The target was ribosomal protein L7Ae/L30e/S12e/Gadd45 from Thermoanaerobacteraceae.

Target sequence: MNKFYSMLGLCRKAGKLLAGSLGVEKGVVSLKVCLVIISTDASDNTKKKFINLCNSKSIPYLIVGNKEDIGKSIGKGDTAVIGITDVNLSNKLIIEAEEVLTNGGE

Starting nanobody, numbered sequentially along the chain: EVQLVESGGGLVQPGGSLTLSCAASGFLNNSNRLAWYRQAPGKKRELVAAIFGTRLTAYMDSVKGRFTISRDNAKNSVYLQMNSLRAEDTAVYYCARRSLTEGRPASWGQGTLVTVSS

Every structure and every verdict on binding here came from computation, not measurement.

The first trial changed the binder's glycine 103 to serine, in CDR3, and was predicted to be harmless. Gly103 had only grazed the target's Leu101, whereas serine made a hydrogen bond to that residue's backbone. The extra bond brought no clear advantage, so the starting design remained the reference, the running best on which each trial was built.

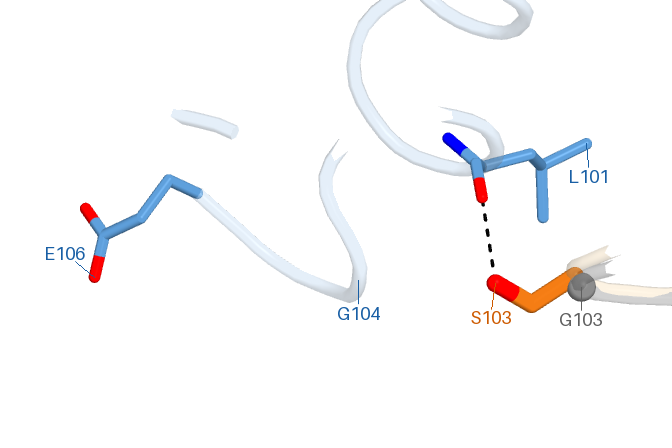
Glycine 103 to serine, with the old residue in gray, the new in orange, and target residues Leu101, Gly104 and Glu106 in blue. Dashes in these pictures mark polar contacts in a single prediction; the discussion ignores those that don't recur across predictions.

Trial 2 combined serine 31 to asparagine, threonine 54 to glycine and arginine 55 to aspartate, a set predicted to be harmful. Ser31, in CDR1, had rested against the target's Tyr61, while the two CDR2 residues made only glancing contacts. The variant could not be placed reliably on the target, and no single change could be blamed.

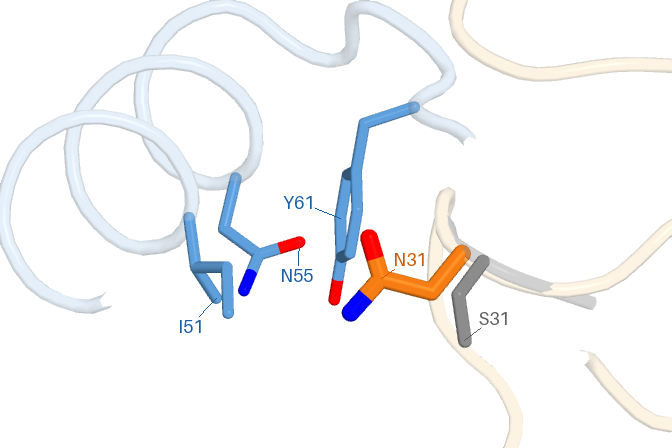
Serine 31 to asparagine, overlaid on the earlier pose near target residues Ile51, Asn55 and Tyr61.

Changing asparagine 30 to aspartate in trial 3 was also predicted to be harmful. This CDR1 residue had hydrogen-bonded to the target's Asn55 and Tyr61 backbone, and lay against its Ser58 and Tyr61. Aspartate keeps the shape but trades a hydrogen bond donor for a negative charge, which may have suited this uncharged patch poorly. No dependable pose emerged to check that.

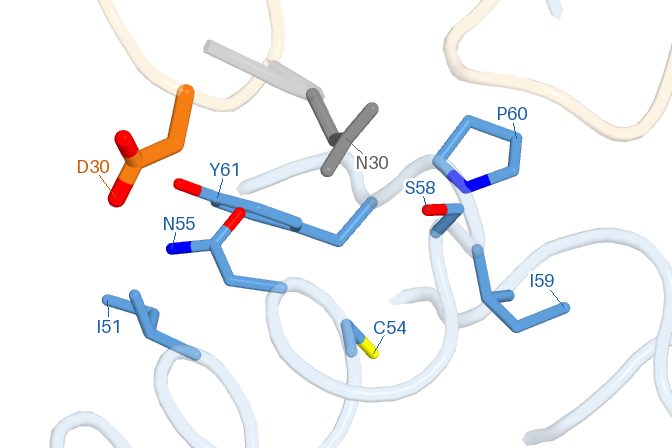
Asparagine 30 to aspartate, overlaid on the earlier pose near target residues Asn55, Ser58 and Tyr61.

In trial 4, glutamate 102 to leucine in CDR3 came out as harmful in the prediction. Glu102 had merely brushed the target's Leu101, and the variant's placement was uncertain, so the contacts did not explain the loss.

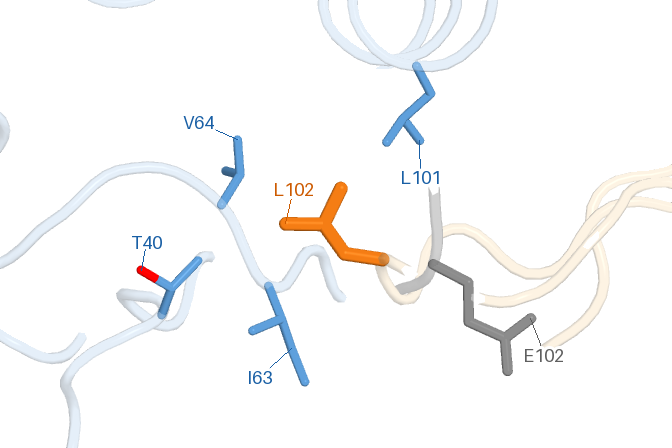
Glutamate 102 to leucine, with target residues Thr40, Ile63, Val64 and Leu101.

Trial 5, leucine 100 to arginine, was predicted to be harmful. The binder's Leu100 had nestled against the target's Leu62, Glu98 and Leu101, and its backbone had bonded to that of target Ile63. Arginine yielded no trustworthy pose. Despite the nearby glutamate, a long, charged side chain probably fitted badly beside two leucines.

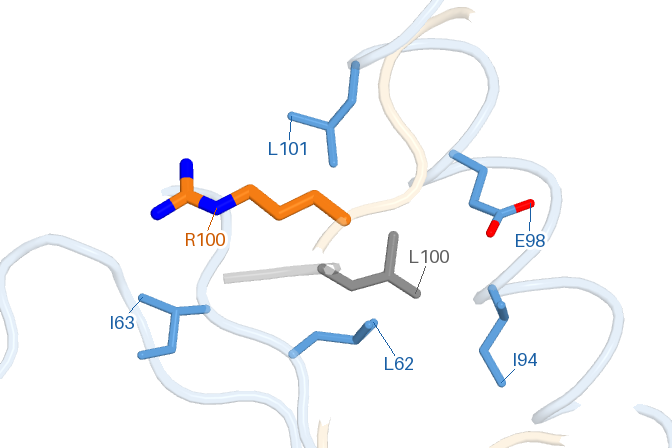
Leucine 100 to arginine, overlaid on the earlier pose among target residues Leu62, Ile63, Glu98 and Leu101.

For trial 6, glutamate 102 to alanine, the predicted effect was harmful, again without a reliable pose. With both leucine and alanine faring worse, glutamate's charge or polarity may have mattered, though its faint contact with the target's Leu101 did not show how.

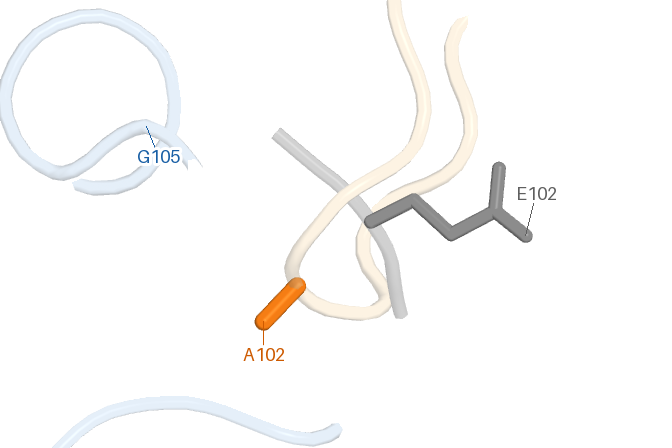
Glutamate 102 to alanine, with the target's Gly105.

Trial 7 made the serine 31 to asparagine change alone, and it was predicted to be helpful. Asn31 still lay against the target's Tyr61 and added a hydrogen bond to its backbone, plausibly because an amide reaches farther than serine's hydroxyl. Neighboring Asn30 lost its bonds to target Asn55 and Tyr61, while the binder's Arg55 gained one to the backbone of target Leu31.

This design became the reference. It also suggested that the trouble in trial 2 had involved the CDR2 changes.

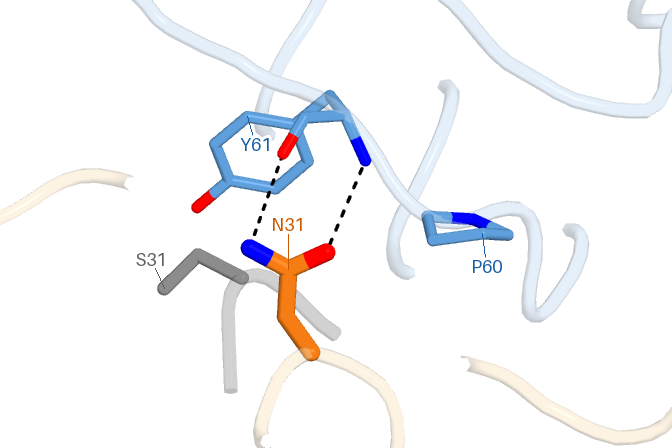
Serine 31 to asparagine, beside target residues Pro60 and Tyr61.

Asparagine 31 to proline, in trial 8, was predicted to be very harmful. Proline lacks the amide that had seemed to suit the target's Tyr61, has no backbone NH and restricts a loop's shape. Any of these could have contributed, but the variant had no credible pose to inspect.

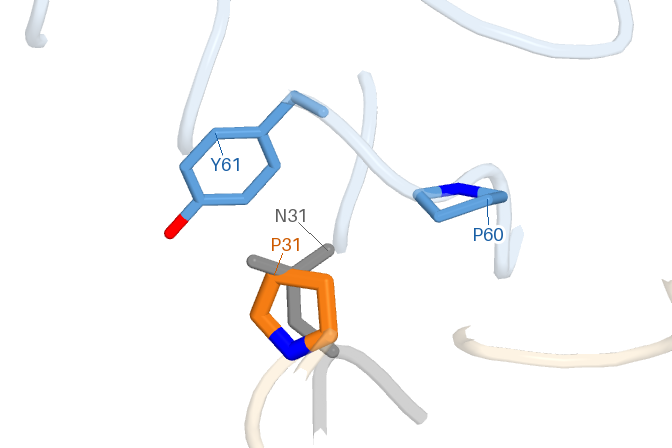
Asparagine 31 to proline, overlaid on the earlier pose beside target residues Pro60 and Tyr61.

Trial 9 changed threonine 57 to tyrosine in CDR2, with a harmful predicted result. Thr57 had bonded to the target's Asn91 through its own backbone, which tyrosine could in principle also do. The bulky ring may have disturbed the loop, although the complex was too uncertain to tell.

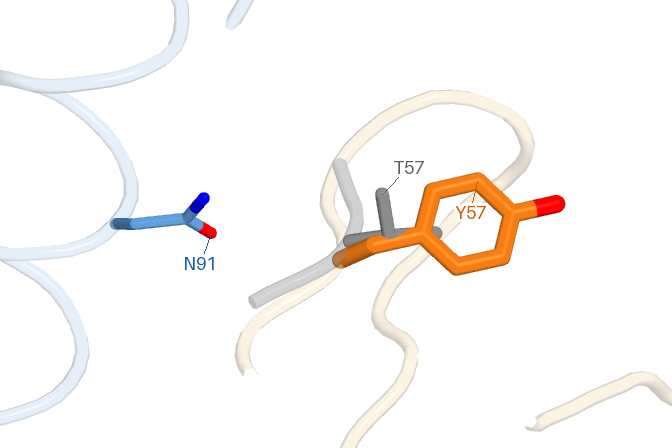
Threonine 57 to tyrosine, near the target's Asn91.

In trial 10, threonine 101 to isoleucine was predicted to be helpful. Thr101 had touched the target's Tyr61 and Ile63, and isoleucine kept only the Ile63 contact. On either side, however, the binder's Leu100 regained its backbone bond to Ile63, and Glu102 formed another while meeting target Thr40. A fully nonpolar side chain may have seated CDR3 better along this target strand. Although some contacts elsewhere disappeared, including the bond from binder Arg55, Ile101 joined Asn31 in the reference.

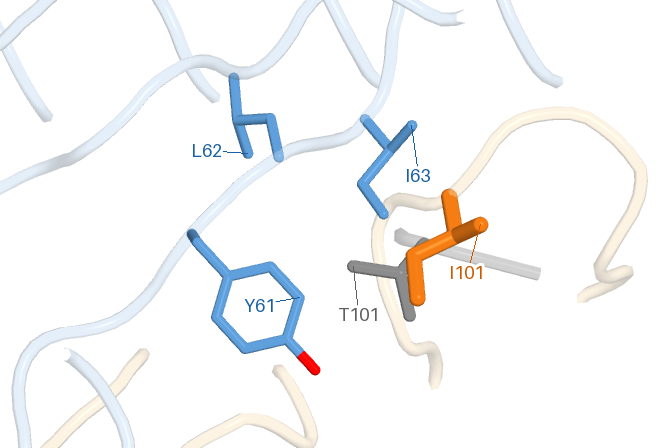
Threonine 101 to isoleucine, alongside target residues Tyr61, Leu62 and Ile63.

Trial 11 brought together threonine 54 to lysine, leucine 56 to isoleucine and arginine 98 to threonine, and was predicted to be strongly harmful. The binder's Thr54 had no lasting contact, but its Leu56 had covered target Pro60, Val87, Ser90 and Ile94, and its Arg98 had reached target Leu101 and Thr102. Altered branching at 56 or lost reach at 98 could have mattered. With no reliable pose and all three changed at once, the cause stayed open.

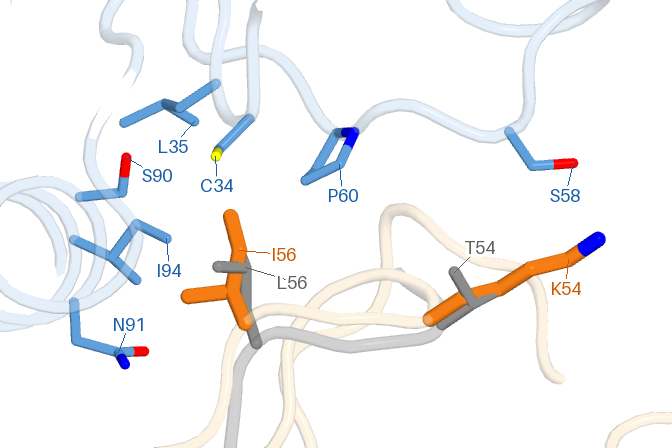
Leucine 56 to isoleucine and threonine 54 to lysine, with target residues including Ser58, Pro60, Ser90 and Ile94.

Phenylalanine 52 to leucine, leucine 56 to asparagine and leucine 100 to lysine made up trial 12, which was predicted to be very harmful. All three original side chains had touched the target's Ile94 and the largely nonpolar surface around it. Putting an amide and a charge there was a likely cause, though the variant could not be positioned with confidence.

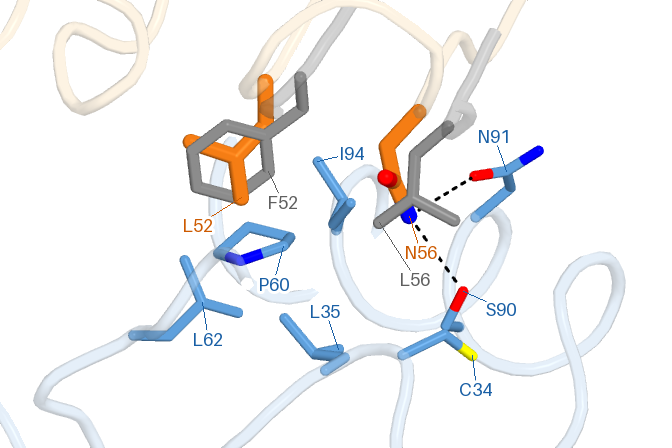
Leucine 56 to asparagine and phenylalanine 52 to leucine, with target residues including Pro60, Leu62 and Ile94.

The prediction for trial 13, asparagine 30 to isoleucine, was that it would be harmful. By now Asn30 was hydrogen-bonded to the target's Ser58, and isoleucine replaced that bond with packing against Ser58 and Ile59. The binder's Arg98 also left target Leu101 and Thr102 for a salt bridge with Glu98. Together with the aspartate result, this suggested that position 30 preferred a polar but uncharged side chain.

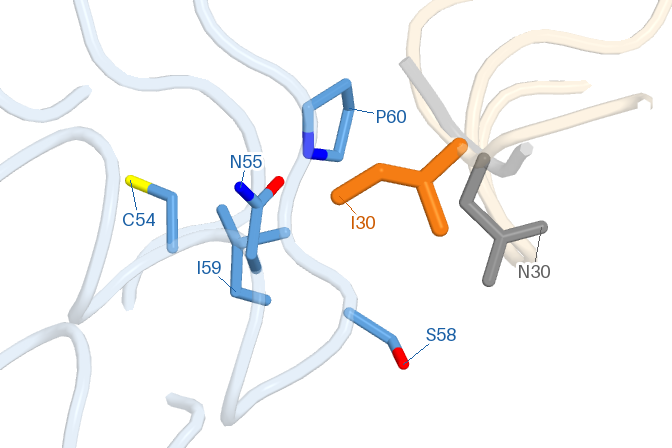
Asparagine 30 to isoleucine, near target residues Asn55, Ser58 and Ile59.

Trial 14 combined phenylalanine 52 to leucine, threonine 54 to arginine and leucine 56 to phenylalanine, and was predicted to be helpful. Phe56 kept leucine's contacts with the target's Pro60, Val87, Ser90 and Ile94 and extended to Cys34 and Asn91. The smaller Leu52 held on to target Pro60 and Ile94 but gave up Leu62, while Arg54, like threonine, found no steady partner. Elsewhere, binder Ala58 met target Ile95, and binder Glu102 bonded to the backbone of target Gly65.

The broad aromatic ring may have covered this surface better from position 56 than from 52, but no variant isolated its effect. All three changes passed into the reference.

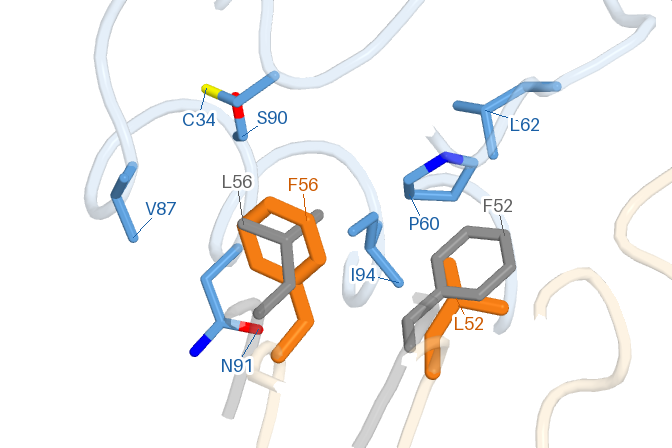
Leucine 56 to phenylalanine and phenylalanine 52 to leucine, with target residues including Cys34, Pro60, Val87, Asn91 and Ile94.

Glycine 103 to serine returned in trial 15 and was predicted to be very harmful. Gly103 had no stable contact with the target, and the variant had no convincing pose. The same change had been harmless in the starting design, so perhaps CDR3, now more closely tied to the target strand, had come to need a backbone shape that glycine adopts easily.

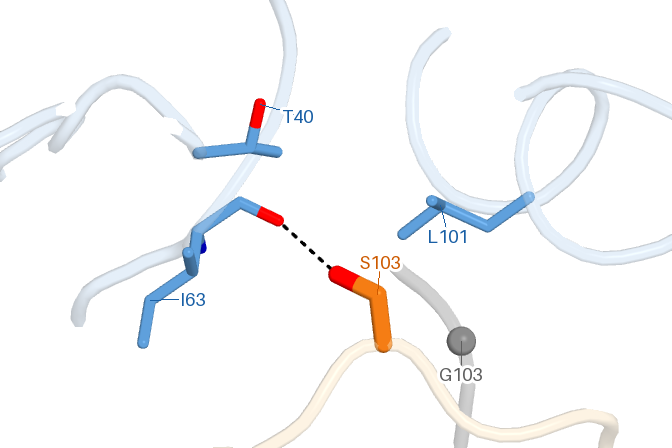
Glycine 103 to serine, with target residues Thr40, Ile63 and Leu101.

Trial 16 changed asparagine 29 to aspartate, arginine 55 to aspartate and glycine 103 to serine, with a strongly harmful predicted effect. Of the old residues only Arg55 had even grazed the target, and none of the new ones held a contact. Yet the binder shifted, separating its Asn31 from target Tyr61 and its Arg33 from target Ile94. Ser103 alone had already done serious damage, so the aspartates' role was unclear.

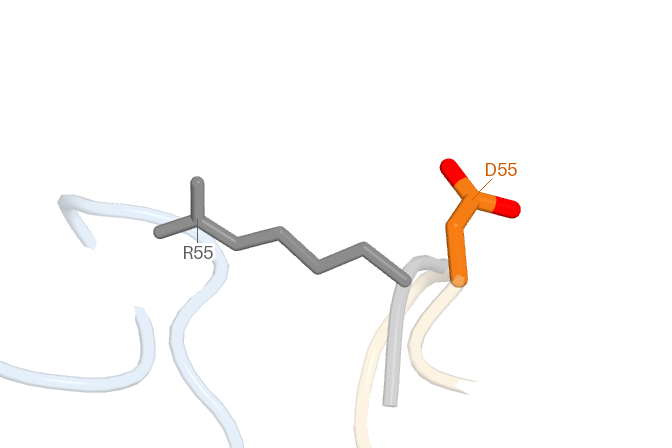
Arginine 55 to aspartate, with the old binder overlaid on the new pose and no target residue close enough to draw.

Asparagine 32 to tyrosine, in trial 17, was predicted to be harmless. Neither side chain engaged the target consistently from this CDR1 position, which probably explained the tolerance. The binder's Tyr37 gained a hydrogen bond to target Glu98 without clear benefit, and the change was not kept.

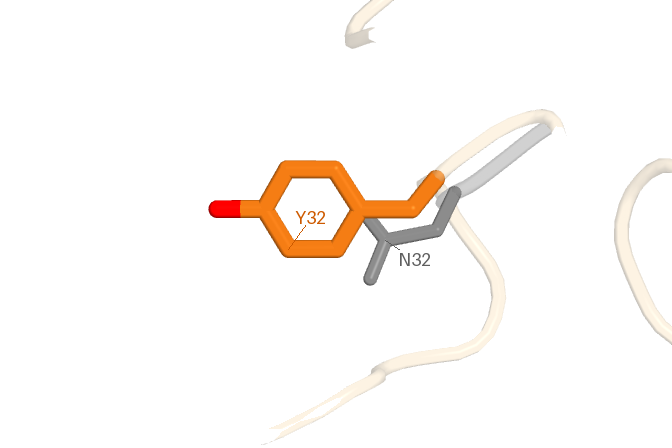
Asparagine 32 to tyrosine, with no target residue near enough to show.

In trial 18, proline 105 to isoleucine was predicted to be severely harmful. Contacts offered no explanation, since Pro105 had no steady partner on the target and the variant's pose was unresolved. Proline's rigid ring may have helped hold CDR3 in shape.

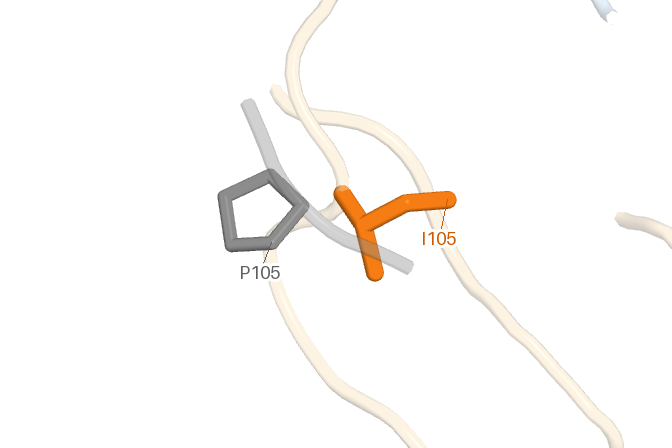
Proline 105 to isoleucine, with no target residue within drawing range.

Trial 19 changed arginine 33 to methionine in CDR1, and the prediction marked it as harmful. Arg33 had lain against the target's Ile94 and Glu98 and formed a salt bridge with the latter. Methionine still touched Glu98 but lost Ile94 and could not pair with the charge, a likely reason for the decline. The binder's Phe56 also slipped from target Pro60, Val87 and Ser90 toward Ile95.

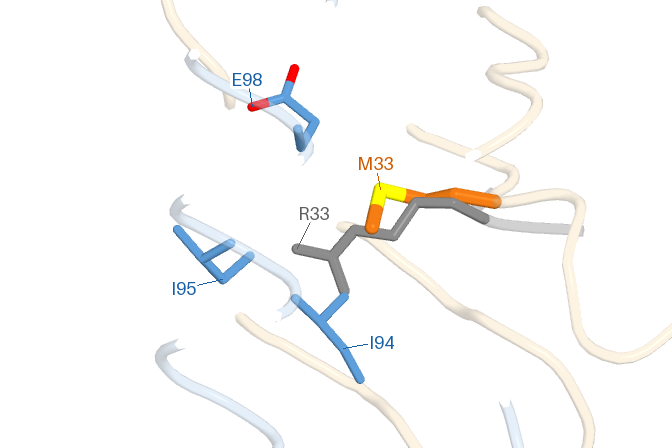
Arginine 33 to methionine, facing target residues Ile94, Ile95 and Glu98.

The best design overall was the reference from trial 14. It carried serine 31 to asparagine, phenylalanine 52 to leucine, threonine 54 to arginine, leucine 56 to phenylalanine and threonine 101 to isoleucine. Its predicted binding was far better than the starting design's, although confidence in the modelled interface was only moderate.

Final sequence: EVQLVESGGGLVQPGGSLTLSCAASGFLNNNNRLAWYRQAPGKKRELVAAILGRRFTAYMDSVKGRFTISRDNAKNSVYLQMNSLRAEDTAVYYCARRSLIEGRPASWGQGTLVTVSS

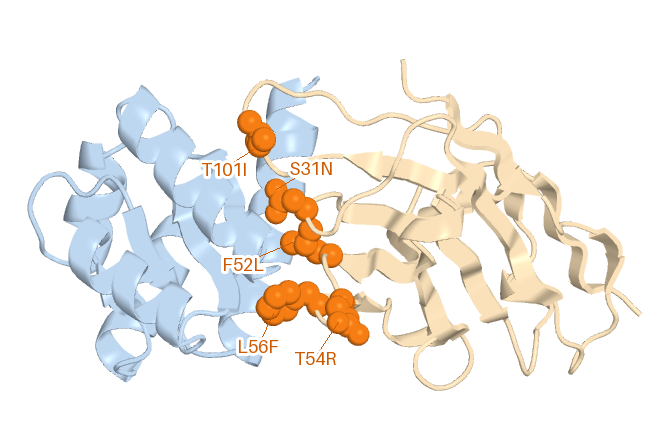
The whole final complex, with the target in pale blue, the binder in pale orange and side chains that differ from the start as orange spheres.

Against this target, the predictions favored nonpolar side chains over the surface formed by Pro60, Leu62, Val87, Ile94 and Leu101. The binder supplied them with leucine at 100 and with phenylalanine at 56 paired with leucine at 52. The predictions also favored hydrogen bonds to the target's backbone at Tyr61, Ile63 and Gly65, made by the binder's Asn31, Leu100 and Glu102, with its nonpolar Ile101 resting on target Ile63. A positive charge at binder position 33 suited target Glu98, and a neutral amide did best among the residues tried at binder position 30.

The predictions argued against putting a charge at binder position 100, proline at 31, tyrosine at 57 or a nonpolar residue at 102. They also favored keeping the binder's Gly103 and Pro105: neither held a steady contact in the final design, yet replacing either was predicted to be very harmful.